Interviewer: What is the target, and where does the binder sit?

Designer: It is a CsbD family protein from Mycolicibacterium. The binder, a 125-residue nanobody, sits against a largely helical stretch rich in valine, leucine and isoleucine. Structures and outcomes here are all computed, with each effect judged from a predicted interface and nothing measured in a lab.

Interviewer: The target sequence is: MSVTSGPINLVKSVLDLGVGVVKQILGVVLGNEKLEEQGKAQQDKAEAEKDVAKKEAEAEAARAEAKTQEARQKAAEKS

The starting nanobody is: QVQLVESGGGSVQAGGSLRLSCAASGYLSDISAIGWFRQAPGKEREGVAALDILEGEPYYADSVKGRFTVSLDNAKNTVYLQMNSLKPEDTALYYCAAFRVTFDPGGGPPVTWYWGQGTQVTVSA

Predicted structure:
């Protein structure tokens, strides 16, 4: 069993953001403050999830860069 | 393009029931929510009931909760508003409305609304 991460998490985050916007709009047009707040909270959660995914991607890029610099250092040591 | 056509309006005595229909046609695949608004003479248009298509949840204004039920028939692309225990205060022009939430990089608004022509509901005391 494997769980596909990254792209699936990003798609889920975009869908959660869309649902949050829909709830906020419905809360406003129906005069339902509770629904409006739920929609706003869902948008904030989706934004936080996006920030986590972005930081994870940045960490992966940093690890790849560190690996590249290590290879360059080793190549220079052979000379 | 989305078109919404309401039907089922009419006159009824207080305490009676009516069922409104909203037939939807056109490009429907990305509609985010659909529901009902009403406007009484001299008043602002107000939301009555709506269905969140993404999660399938109905929501209602407090003034109609427990009396009105919104539902969807996917096979017919038709949304219904069952109105029970009608009061003279429910007298209004009822509009079907839908919106689509889009994230268009072309700079257009993120929400697009579609409206029907309205159907009159009159509740006699």
């Amino acid at each position: 069993m494997s769980v596909t991460s990254g792209p699936i998490n990003l798609v889920k985050s975009v869908l959660d953001l869309g649902v949050g916007v829909v709830k906020q709009i419905l809360g406003v047009v129906l005069g339902n403050e509770k629904l409006e707040e739920q929609g706003k909270a869902q948008q904030d959660k989706a934004e936080a999830e996006k920030d986590v995914a972005k930081k994870e991607a940045e960490a992966e890029a940093a690890r790849a860069e560190a690996k590249t610099q290590e290879a360059r250092q080793k190549a220079a040591e052979k000379s | 393009q989305v078109q919404l056509v309401e039907s089922g309006g009419g006159s009824v005595q207080a305490g009676g029931s009516l069922r409104l229909s909203c037939a939807a046609s056109g490009y429907l695949s990305d509609i985010s929510a659909i529901g009902w608004f009403r406007q009484a003479p001299g008043k602002e248009r107000e939301g009555v009931a709506a269905l969140d298509i993404l999660e399938g949840e109905p929501y209602y204004a407090d003034s109609v909760k427990g009396r009105f039920t919104v539902s969807l028939d996917n096979a017919k692309n038709t949304v219904y508003l069952q109105m029970n225990s009608l009061k003279p205060e429910d007298t209004a022009l009822y509009y079907c409305a839908a919106f689509r939430v889009t994230f268009d990089p072309g700079g257009g608004p993120p929400v697009t609304w579609y409206w029907g022509q309205g159907t009159q509901v009159t509740v006699s005391a």

Numbering runs straight along each chain, without an antibody scheme. What holds them together?

Designer: Mostly nonpolar packing. The binder's CDR3 covers target L17, V21, V22, I25 and L26, while CDR2 reaches V19, L26 and L35 and forms a salt bridge with K23. In the binder's framework, F37 rests on target V29, and G47 makes a backbone hydrogen bond to it. Each variant is compared with the best design so far, the parent sequence.

Interviewer: Take the binder mutations V101W/W113V.

Designer: In CDR3, V101 touches target V21 and W113 touches I25. Predicted affinity decreases sharply, and the model cannot place the binder reliably. Tryptophan may crowd one site while valine leaves a gap at the other, but the effects cannot be separated.

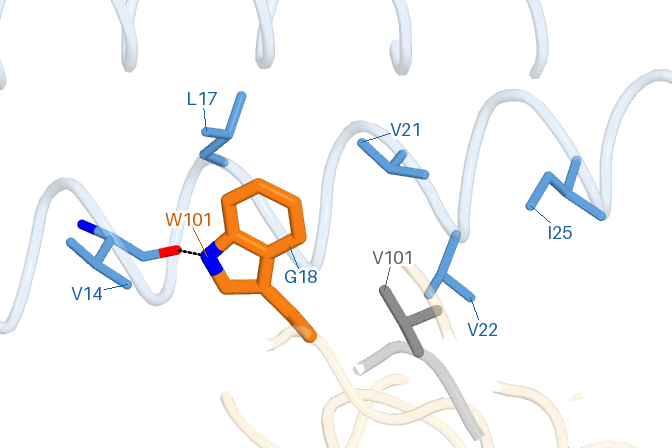
V101W is shown near target V21, V22 and I25, with the old side chain gray, the new one orange and target residues blue. In every panel, a dashed line is a polar contact in that particular model; the discussion ignores those that don't recur across predictions.

Interviewer: What about F99Q alone?

Designer: F99, also in CDR3, spans target V22, I25 and L26. The variant ranks worse and has no dependable binding pose. A polar amide is probably a poor substitute for a ring lying across three greasy side chains.

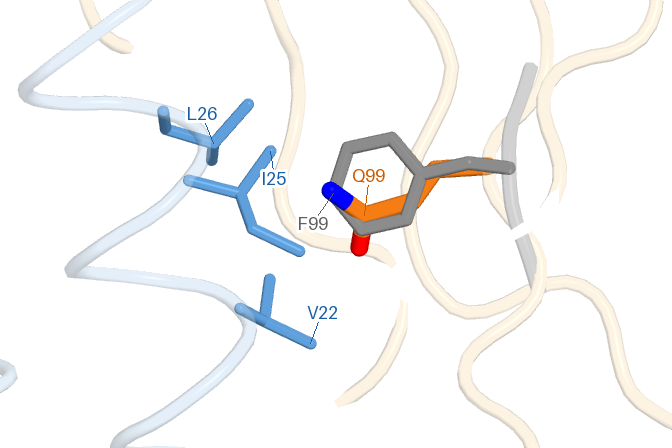
F99Q is overlaid on the parent pose beside target V22, I25 and L26.

Interviewer: And Y59W?

Designer: Y59 in CDR2 lies against target L26 and L35. The calculation disfavors the mutation, leaving the pose uncertain. Tryptophan is still aromatic, so its larger size may be the difficulty.

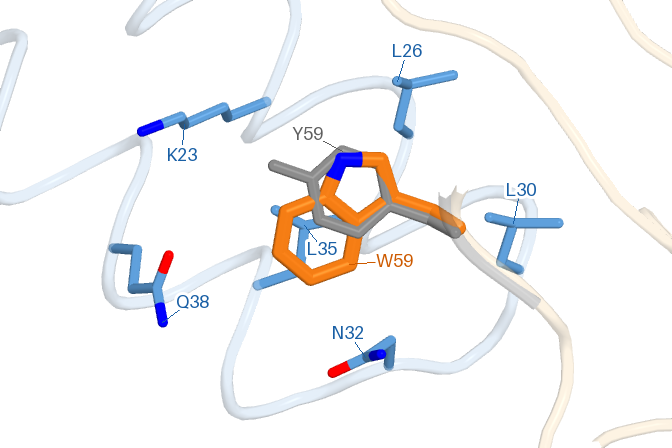
Y59W is shown with target K23, L26, L30 and L35.

Interviewer: How does S32F/L54V fare?

Designer: S32 in CDR1 only grazes target V22, and L54 in CDR2 contacts V19. Predicted affinity decreases, with no trustworthy pose to inspect. Phenylalanine could be too bulky or valine too short, and either might be responsible.

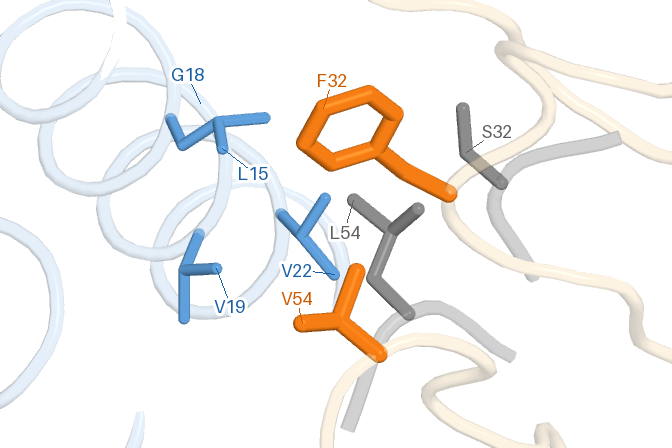
S32F and L54V appear near target G18, V19 and V22.

Interviewer: What happens with I53L/G107F/P110S?

Designer: None of these, I53 in CDR2 or G107 and P110 in CDR3, touches the target consistently. The variant ranks better and becomes the parent sequence. The new side chains make no consistent contact either, but binder D52 now meets target V22, and F103 reaches V14. Replacing a glycine and a proline changes the shapes a backbone can adopt, so the loops may settle differently. No single mutation can take the credit.

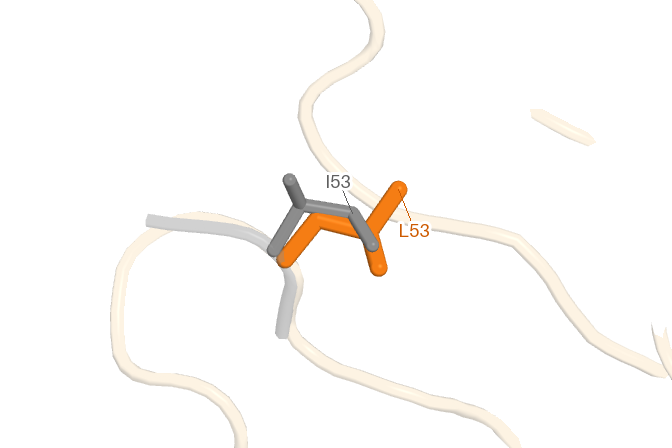
I53L is shown with no target residue near enough to draw.

Interviewer: On that parent, what does S32N/Y59W/F99W do?

Designer: S32 brushes target V22, Y59 covers L26 and L35, and F99 covers V22, I25 and L26. This ranks far worse, without a reliable pose. Y59W is already disfavored alone, and a second tryptophan near L26 may add crowding.

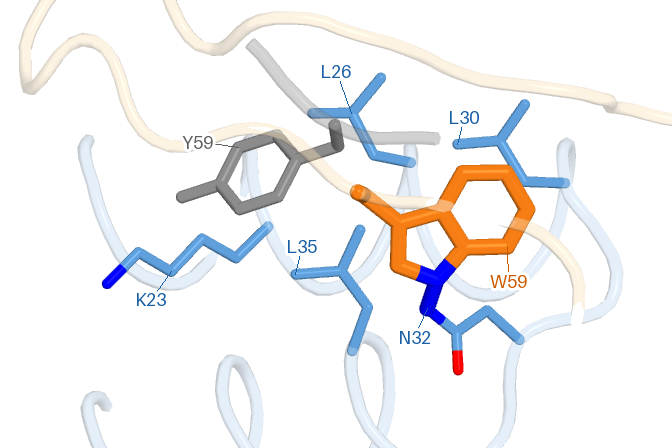
Y59W is shown among target L26, L30, N32 and L35.

Interviewer: And Y59R/F103W/W113F?

Designer: Y59 sits on its two target leucines, F103 on V14, L17 and G18, and W113 on I25. Predicted affinity decreases. R59 still reaches both leucines, but W103 keeps only L17, F113 hardly reaches I25, and binder D52 loses V22. Thinner packing along the helix is a plausible cause.

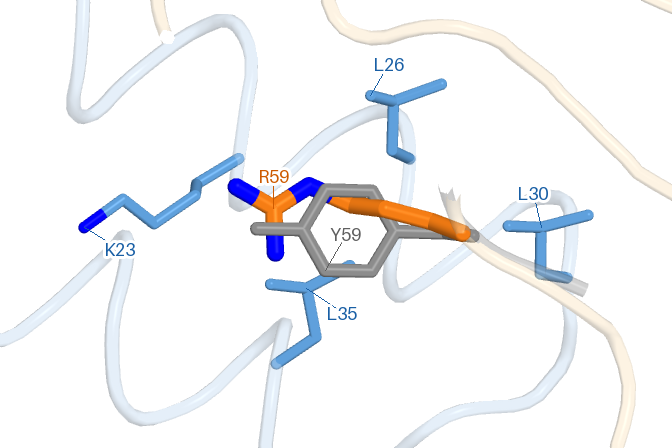
Y59R appears beside target K23, L26, L30 and L35.

Interviewer: What about A33R/E55R/Y59G?

Designer: A33 in CDR1 touches target L26, as does Y59, which also meets L35. E55 in CDR2 rests on V19 and pairs with K23. The calculation strongly disfavors this variant and gives no convincing pose. Arginine at 55 would face a like charge, arginine at 33 may not fit, and glycine removes a side chain altogether. Any of these could contribute.

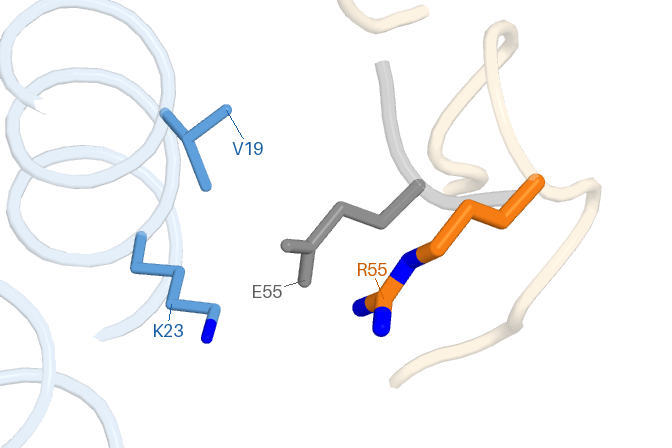
E55R is overlaid on the parent pose near target V19 and K23.

Interviewer: How about S32R/A33S/Y59Q?

Designer: S32 skims target V22, A33 meets L26, and Y59 meets L26 and L35. Predicted affinity decreases steeply. R32 gains packing on V19 and V22, but binder L54 loses those same residues, and the E55 salt bridge to K23 disappears. S33 scarcely touches L26, and Q59 keeps only L35. The arginine may be displacing CDR2 while coverage of L26 weakens.

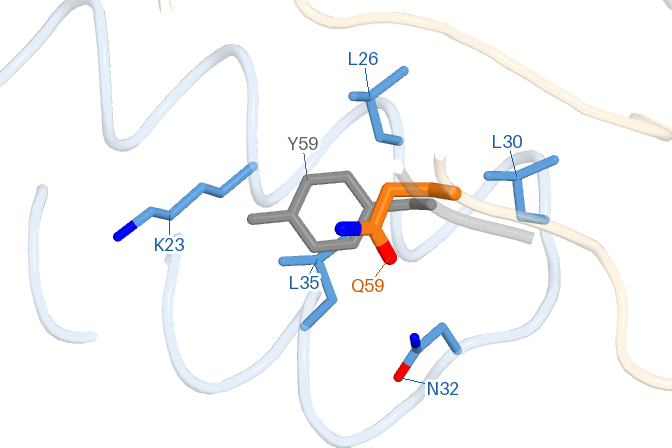
Y59Q is shown with target K23, L26, L30 and L35.

Interviewer: What does Y59M/F103I give?

Designer: Y59 contacts target L26 and L35, and F103 contacts V14, L17 and G18. The variant ranks worse. Both replacements keep those partners, while binder V101 gains V22 and D52 loses it. The contacts do not explain the decline.

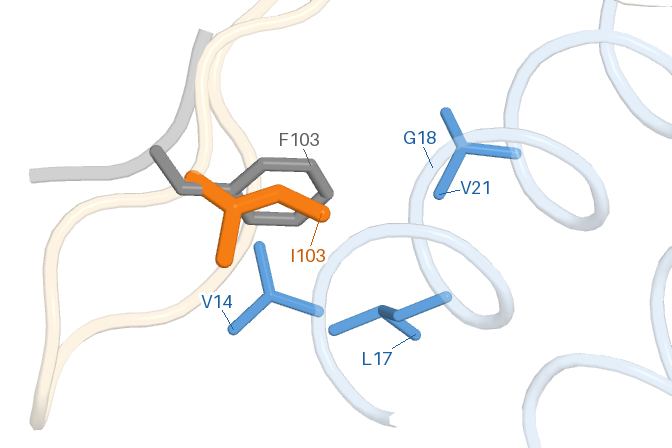
F103I appears beside target V14, L17, G18 and V21.

Interviewer: And Y59F/F99R?

Designer: These two rings share target L26, with Y59 also on L35 and F99 on V22 and I25. The pair is heavily disfavored, and the binder's placement is uncertain. Y59F only removes a hydroxyl, so I suspect the charge introduced over F99's nonpolar patch. That fits F99Q, although arginine is not isolated here.

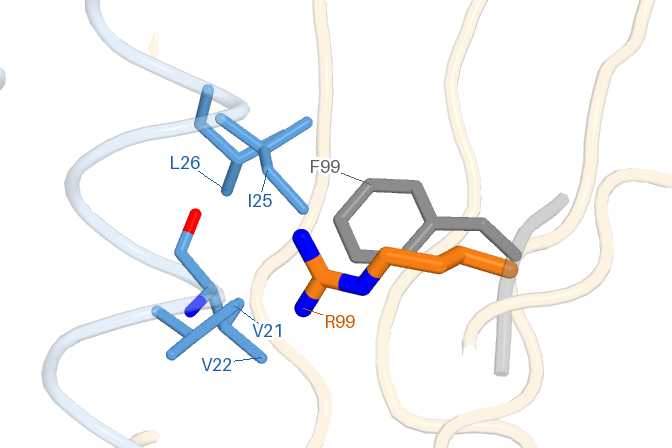
F99R is overlaid on the parent pose with target V21, V22, I25 and L26.

Interviewer: What about E57A/F103I?

Designer: E57 in CDR2 has no lasting target contact, while F103 lies on V14, L17 and G18. Predicted affinity increases, and both mutations enter the parent sequence. I103 keeps all three partners, and A57 stays off the interface. Since F103I also appears in a variant that ranks worse, its companion seems to matter: Y59M may hurt, E57A may help, or both.

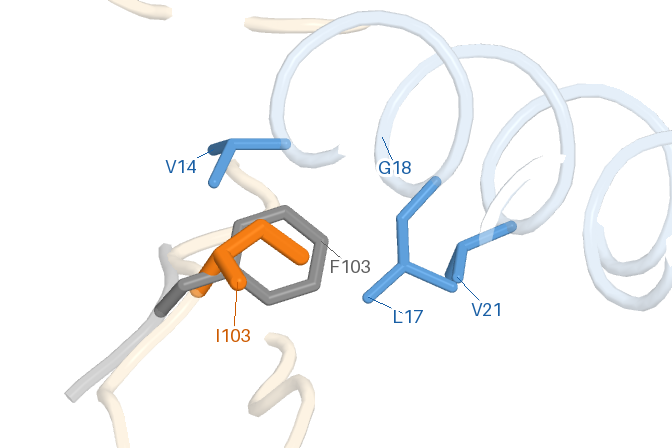
F103I is shown against target V14, L17, G18 and V21.

Interviewer: How does G108R fare?

Designer: G108 in CDR3 makes no regular contact with the target. The calculation favors the mutation, so it is carried forward. R108 makes none either, but its neighbor F107 now packs against target S13, V14 and L17. Replacing a flexible glycine probably reshapes the loop so that the ring introduced earlier turns toward the helix.

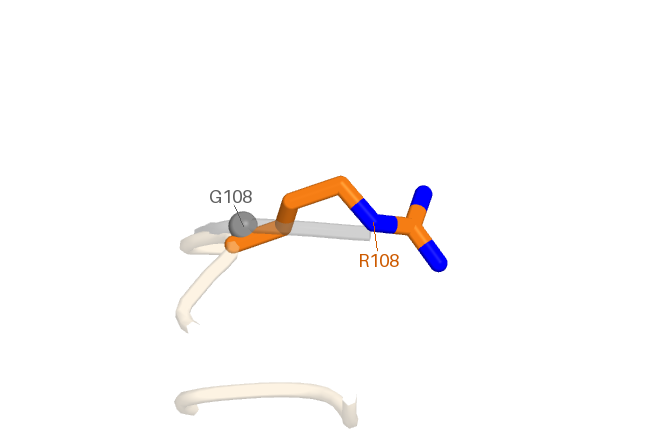
G108R is shown with no target residue within drawing range.

Interviewer: And Y59E?

Designer: Y59 still rests on target L26 and L35. Predicted affinity is essentially unchanged, and the parent sequence stays. E59 keeps only L35, but binder D52 picks up L26 and E55 adds packing on K23. Those contacts may compensate, and in this parent a ring at 59 appears dispensable.

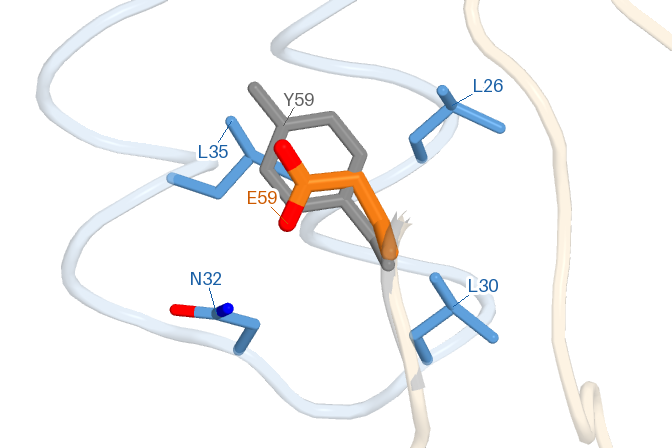
Y59E appears near target L26, L30, N32 and L35.

Interviewer: What happens with E55Y/F99N/I103Y?

Designer: E55 touches target V19 and pairs with K23, F99 covers V22, I25 and L26, and I103 meets V14 and L17. The variant ranks far worse, with no credible pose. It removes the charge needed for the salt bridge and again makes 99 polar. Both are plausible costs, and the share due to Y103 is unknown.

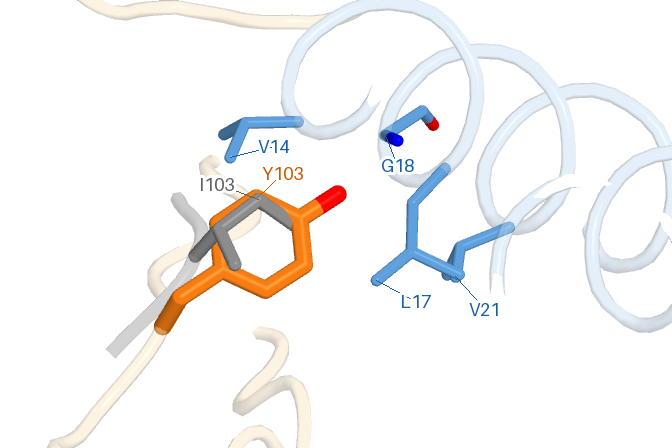
I103Y is shown with target V14, L17, G18 and V21.

Interviewer: What about G56D?

Designer: G56 in CDR2 has no stable target partner. The variant ranks about level with the parent sequence and is not kept. D56 also stays clear of the target, which may explain the tolerance. Binder D52 gains L26 without evident benefit.

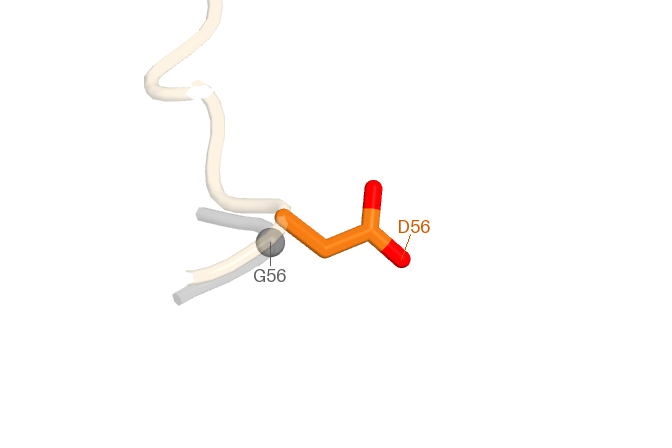
G56D is shown with no target residue close enough to include.

Interviewer: And L54V/Y59R/V101N?

Designer: L54 contacts target V19 and V22, Y59 contacts L26 and L35, and V101 contacts V21 and V22. Predicted affinity decreases greatly. V54 keeps both partners, while R59 retains only L35 and binder D52 gains L26. N101 keeps V21 and hydrogen-bonds to the backbone of target G18, but loses V22. That bond may not repay burying a polar group among valines, though the other mutations could share the cost.

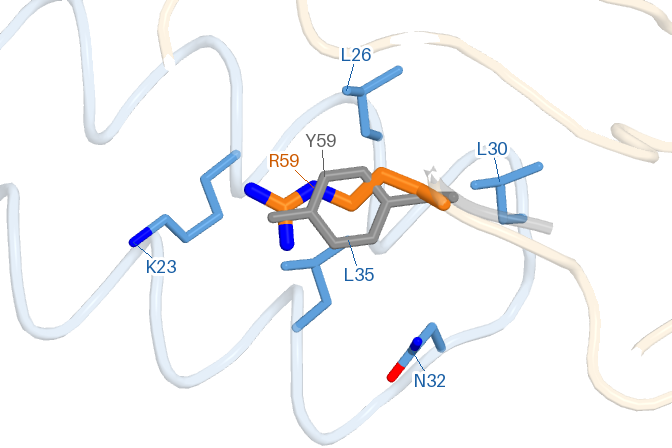
Y59R is shown among target K23, L26, L30 and L35.

Interviewer: Which design comes out best overall?

Designer: The one carrying I53L/E57A/F103I/G107F/G108R/P110S. It ranks far better than the start, with a moderately confident predicted interface. Its F107 reaches target A46, E47 and K50 as well as S13, V14 and L17, and P109 rests on V21.

Its sequence is: QVQLVESGGGSVQAGGSLRLSCAASGYLSDISAIGWFRQAPGKEREGVAALDLLEGAPYYADSVKGRFTVSLDNAKNTVYLQMNSLKPEDTALYYCAAFRVTIDPGFRPSVTWYWGQGTQVTVSA

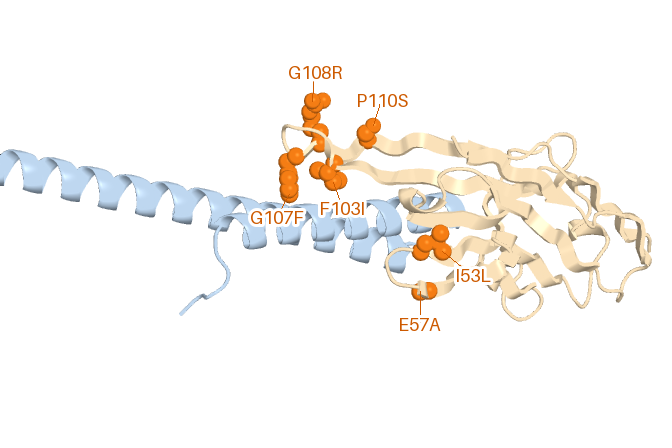
The final complex shows the target in pale blue and the binder in pale orange, with side chains that differ from the start as orange spheres.

Interviewer: So what does this target want from a binder?

Designer: The predictions favor continuous nonpolar cover along the helix. On the binder, that means phenylalanine at 99 over target V22, I25 and L26, with small A33 beside L26. The best design also places aliphatic L54, V101 and I103 along V14 to V22, V111 and W113 on I25, and an aromatic ring at 107 near S13 to L17. Acidic E55 pairs with target K23, and framework F37 and G47 hold V29.

The calculation disfavors a polar residue at 99 and tryptophan at 59, although 59 accepts glutamate as well as tyrosine. Variants that remove the acid at 55, shrink W113 or replace V101 also rank worse, always alongside other mutations. The predicted gains come from variants that preserve the core and alter loop positions with no direct contact, most clearly G108R.